Interviewer: The target is a putative bacterial acetyltransferase. Its sequence: MSNDNEVRIELALNATDEVRLLIGELEAVLAAEYPPEQRHGLALDAIFQPHVRFFVATFHGAAVGCGGVALFPDFAEVKRMYVRDTARGQGVADAILARIEQEVRSAGLSLLRLETGTRQIAAMRLYTRMGFRECAAFGDYALMAPSAIANSVFLEKQVGT

The starting minibinder, 81 residues long: MEEYFKDFSPEDRALFERAAEIARRYRRGEIDREELVRRLREEGLSKELIKIFYYSPYRYDFGSSAFFKAYLPALAGLRER

A model of the two together, with the target as the first chain:
């Protein structure tokens, strides 16, 4: 039996009620801050596609956060990071990112990227602490109209072997 | 939807719809990335336009207001000729 006082990170295989609730909460937070064209998140049905790995964090037996990674041929992209306010300060986001980095290494990739909103101060602190550094808009973000990425920060990290 | 296609020829609208369906098949896992790129190239799309159909299912719903606000400048080639 695992230590129930530890954060547990588990792969989610489908859109359970817990997954739907966590994603809905994240979407509500972002909708309050950004117009639709600046919200670049995975739709719920895209989360469970073959190249996406999505994780749920549990703490004291309750789902308290989530995060995923889309595995592209030449880099991986963090998607849908969220931790409930009630679980702040417990290292939940750190644990999710650590699991994501493990997945990236296991997939044979070394470059991990993400996009986050300029108003997501806690997220930027987390990513900086975890070794991410600012980069240019990547992939299709480089093709988007300036208005769609006006509040975007792009970050990347080389994950170790 | 109709307002975003107002400057598209009937041929470009049809091309967009065919490309979107190929991208949905990729998203459903019915074809792999190599097959997606091959089919879109056969339809006449450039490498840059293929990026839109490859990545946008992970950003927006196809044909939504947000989709067109984000990509319309890059899609301008579909509206010409």
């Amino acid at each position: 039996m695992s230590n129930d006082n530890e954060v547990r990170i588990e792969l989610a295989l489908n859109a359970t009620d817990e997954v739907r609730l966590l994603i809905g909460e994240l979407e509500a937070v972002l909708a309050a801050e950004y117009p639709p064209e600046q919200r670049h998140g995975l739709a719920l049905d895209a989360i469970f596609q073959p190249h996406v790995r999505f994780f749920v964090a549990t703490f004291h037996g309750a789902a308290v956060g989530c995060g995923g990674v889309a595995l592209f041929p030449d880099f991986a992209e963090v998607k849908r990071m969220y931790v409930r306010d009630t679980a702040r300060g417990q290292g939940v986001a750190d644990a999710i990112l650590a699991r994501i980095e493990q997945e990236v290494r296991s997939a044979g990739l070394s470059l991990l990227r993400l996009e986050t909103g300029t108003r997501q101060i806690a997220a930027m602190r987390l990513y900086t602490r975890m070794g991410f550094r600012e980069c240019a808009a990547f992939g299709d973000y480089a093709l988007m109209a300036p208005s769609a990425i006006a509040n975007s920060v792009f970050l990347e990290k080389q994950v170790g072997t | 939807m109709e307002e975003y296609f107002k400057d598209f020829s009937p041929e470009d609208r049809a091309l967009f719809e065919r490309a979107a369906e190929i991208a949905r098949r990729y998203r459903r896992g019915e074809i792999d990335r190599e097959e997606l790129v091959r089919r879109l190239r056969e339809e006449g799309l450039s490498k840059e336009l293929i990026k839109i159909f490859y990545y946008s299912p992970y950003r927006y719903d196809f044909g939504s207001s947000a989709f067109f606000k984000a990509y319309l400048p890059a899609l301008a080639g579909l509206r010409e000729r």

What is the site like?

Designer: It spans loops, helices and strands, mixing nonpolar side chains with charged ones. All structures and binding effects here are computed rather than measured.

Interviewer: What does R27F in the binder do to affinity?

Designer: Raises it, as predicted. In helix 2, arginine's salt bridge with target D45 gives way to a ring resting against target A46 and Q49. Nonpolar packing may suit this patch better, though contacts also shift elsewhere. This becomes the working design.

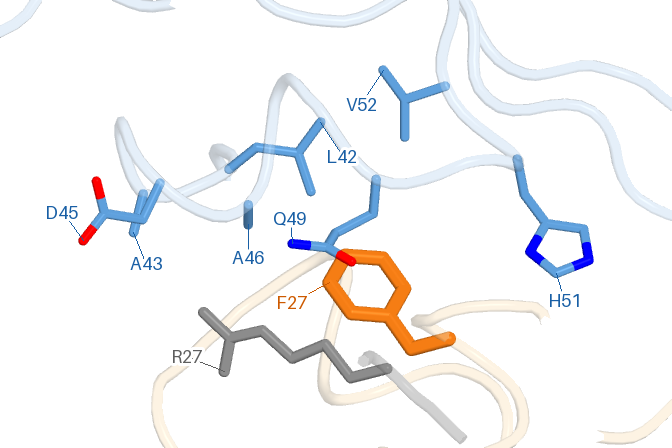
R27F near target D45, A46 and Q49, with the old side chain gray, the new orange and target residues blue. Each close-up shows one of several predicted models, with close polar atoms joined by dashes; some don't hold up in repeat predictions, and the text doesn't count them.

Interviewer: Up, down or flat: how does S56Y affect binding?

Designer: Far down, computationally. The helix 4 serine only grazes target D140, and with tyrosine no reliable pose emerges. There may be no room for a ring.

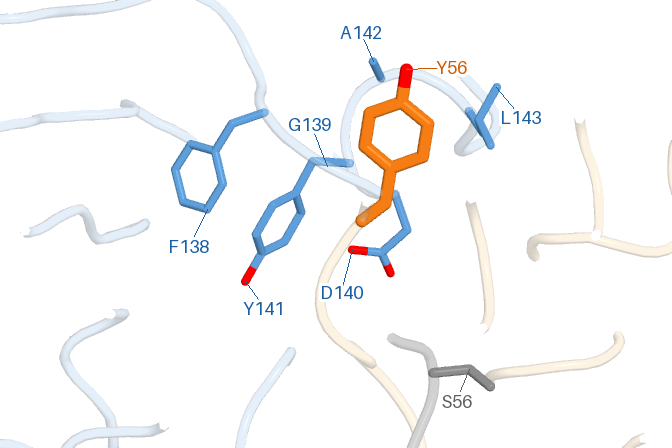
S56Y laid onto the earlier pose, near target G139, D140 and Y141.

Interviewer: Could A70P give the binder a tighter hold?

Designer: No, a much looser predicted hold, with no dependable pose. This helix 5 alanine touches target M144 and shares a backbone hydrogen bond with target A145. Proline lacks an amide hydrogen and distorts helices, which could upset that arrangement.

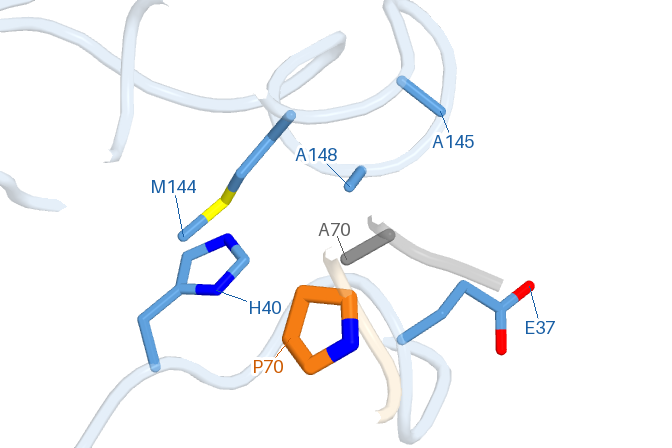
A70P near target M144 and A145.

Interviewer: What happens to affinity with Y58H?

Designer: It is predicted to fall. The helix 4 tyrosine lies against target L42, V52, A70 and F72. Histidine gains a hydrogen bond to target H51 but loses V52 and A70, suggesting that a smaller, more polar ring fills this hydrophobic patch less well.

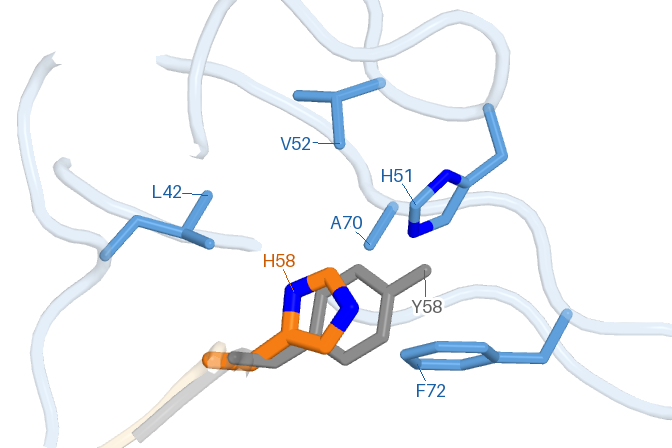
Y58H among target L42, H51, V52, A70 and F72.

Interviewer: Which way does binding go with P57E?

Designer: Sharply down, in the model. The helix 4 proline brushes target L42 and A46, glutamate only A46. Binder Y26, F27 and Y55 lose packing on target H51, A46 and F75 respectively, so proline may help position the surrounding interface.

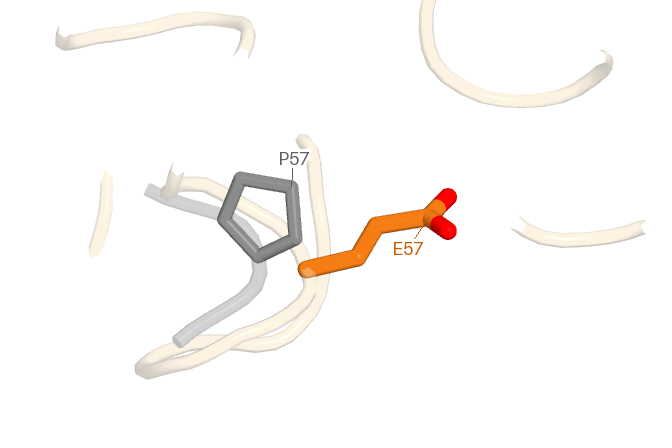
P57E, with no target residue close enough to draw.

Interviewer: Might A66P tighten the hold?

Designer: No, the computed hold is far looser. Alanine in helix 5 sits against target P36 and E37, while the proline design cannot be placed with confidence. Proline may strain the backbone here.

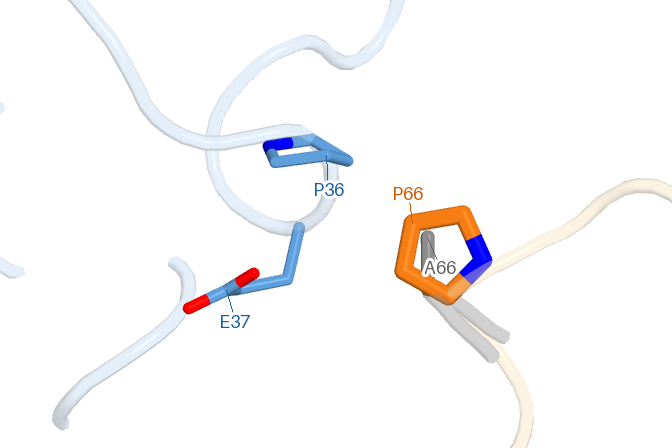
A66P laid onto the earlier pose, beside target P36 and E37.

Interviewer: What does A70V do to affinity?

Designer: Greatly reduces it, by prediction, leaving the pose uncertain. Branched valine may crowd alanine's place against target M144 and A145. Like proline, it could disturb the close approach of the two backbones.

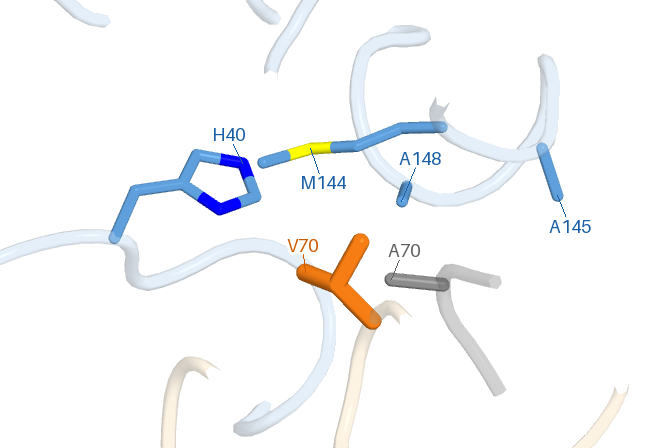
A70V near target H40, M144 and A145.

Interviewer: Up, down or flat for Y54G?

Designer: Predicted binding goes steeply down, and no trustworthy pose remains. Glycine removes the ring that meets target F72 and may also loosen helix 4.

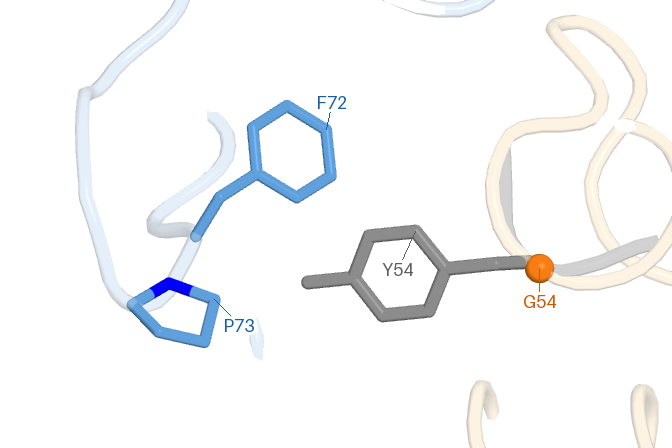
Y54G laid onto the earlier pose, near target F72 and P73.

Interviewer: Could I52V give a tighter hold?

Designer: Yes, the modelled hold is tighter. Isoleucine in helix 4 presses against target L143, whereas the shorter valine hardly reaches it. The contacts don't explain the gain. The working design now carries R27F+I52V.

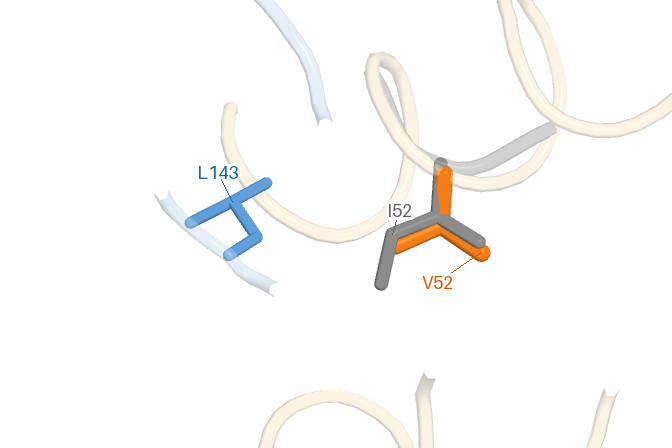
I52V beside target L143.

Interviewer: How does affinity respond to R28Q?

Designer: It stays about the same in the prediction. Either side chain in helix 2 only skims target Q49 and P50, so the charge seems to matter little. The working design keeps arginine.

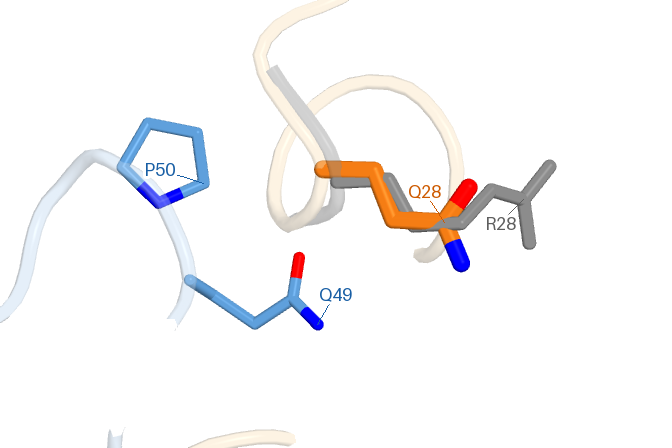
R28Q near target Q49 and P50.

Interviewer: Does Y58F send binding up or down, or leave it flat?

Designer: About flat, as computed. Phenylalanine keeps tyrosine's packing partners and the backbone hydrogen bond to target K79, and adds contact with target H51. Taken with the histidine result, this suggests the hydrophobic ring matters more than the hydroxyl. Tyrosine stays.

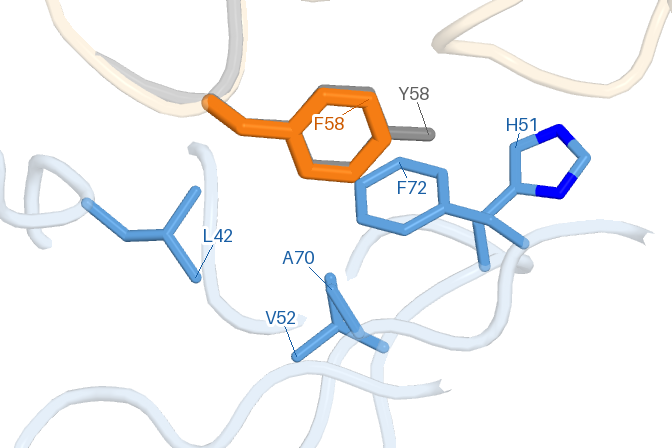
Y58F among target L42, H51, V52, A70 and F72.

Interviewer: Would Y71H strengthen the hold?

Designer: No, a far looser hold is expected. The helix 5 tyrosine touches target M144 and hydrogen-bonds to target D140. Histidine contacts both but loses that bond, probably because its reach is shorter.

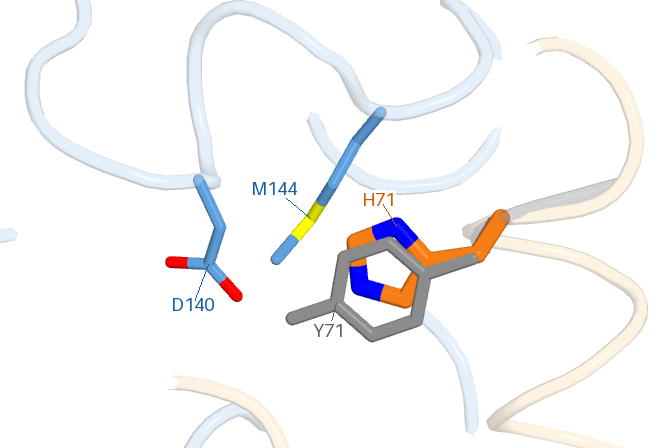
Y71H beside target D140 and M144.

Interviewer: What does F27E do to affinity?

Designer: Reduces it substantially, in the model. Phenylalanine's packing against target A46 and Q49 dwindles to a glancing contact with Q49, and binder Y58 loses target A70. With both arginine and glutamate faring worse than phenylalanine, this position appears to prefer a nonpolar group.

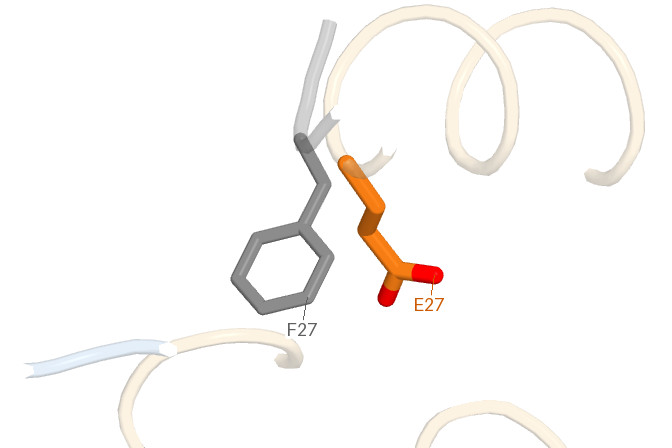
F27E with the old binder laid onto the new pose and no target residue close enough to draw.

Interviewer: And P73M: up, down or flat?

Designer: Far down, by prediction. This binder proline in helix 5 rests on target A145, and methionine yields no convincing pose. Proline's compact, rigid ring may maintain the local shape.

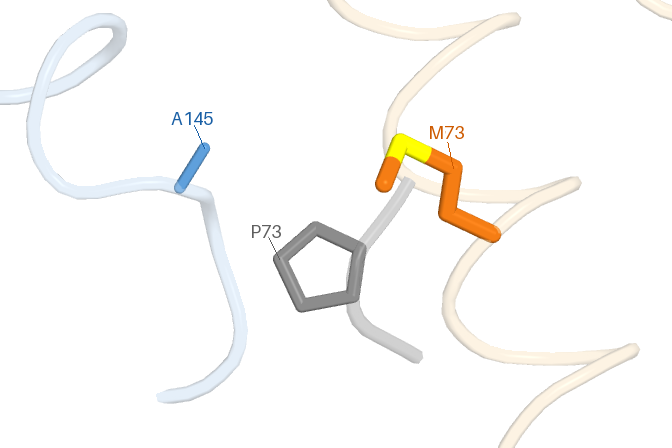
P73M laid onto the earlier pose, beside target A145.

Interviewer: Could Y60L make the hold tighter?

Designer: No, the predicted hold is much looser and the pose unresolved. This loop tyrosine nestles against target E37, H40 and M144, hydrogen-bonding to H40 and the backbone of E37. Leucine's side chain can make neither bond, which plausibly explains the loss.

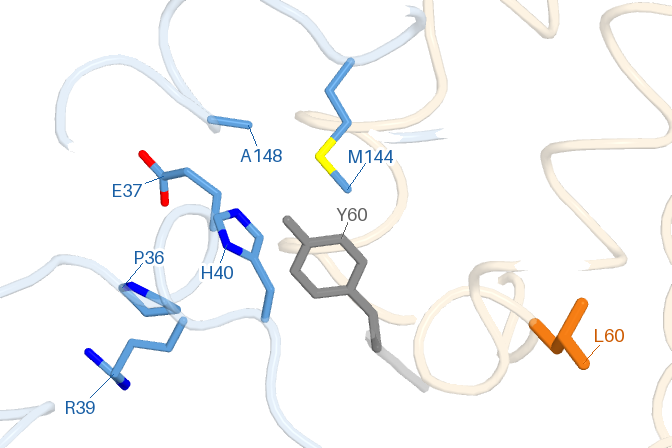
Y60L laid onto the earlier pose, near target E37, H40 and M144.

Interviewer: Which design is best overall?

Designer: R27F+I52V, which has a confidently modelled interface and is predicted to bind far better than the start. Its sequence: MEEYFKDFSPEDRALFERAAEIARRYFRGEIDREELVRRLREEGLSKELIKVFYYSPYRYDFGSSAFFKAYLPALAGLRER

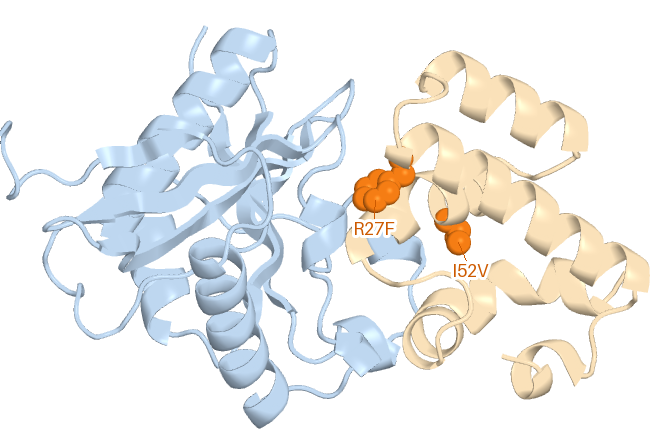
The whole final complex, with the target pale blue, the binder pale orange and the R27F+I52V side chains as orange spheres.

Interviewer: What does this target want from a binder?

Designer: The predictions favor aromatic rings on its nonpolar patches: binder F27 against target A46 and Q49, binder Y54 against target F72, and tyrosine or phenylalanine at binder position 58. They favor tyrosine at binder positions 60 and 71, apparently for its hydrogen bonds. Binder Y55 and R59 also contact the target, the latter through salt bridges with E77 and D140, but neither is tested by substitution.

Elsewhere in the binder, they prefer valine to isoleucine at 52, and favor keeping the small S56, A66 and A70 and the rigid P57 and P73. They disfavor charge at 27, histidine at 58 or 71, added bulk at 56 or 70, and new prolines at 66 or 70.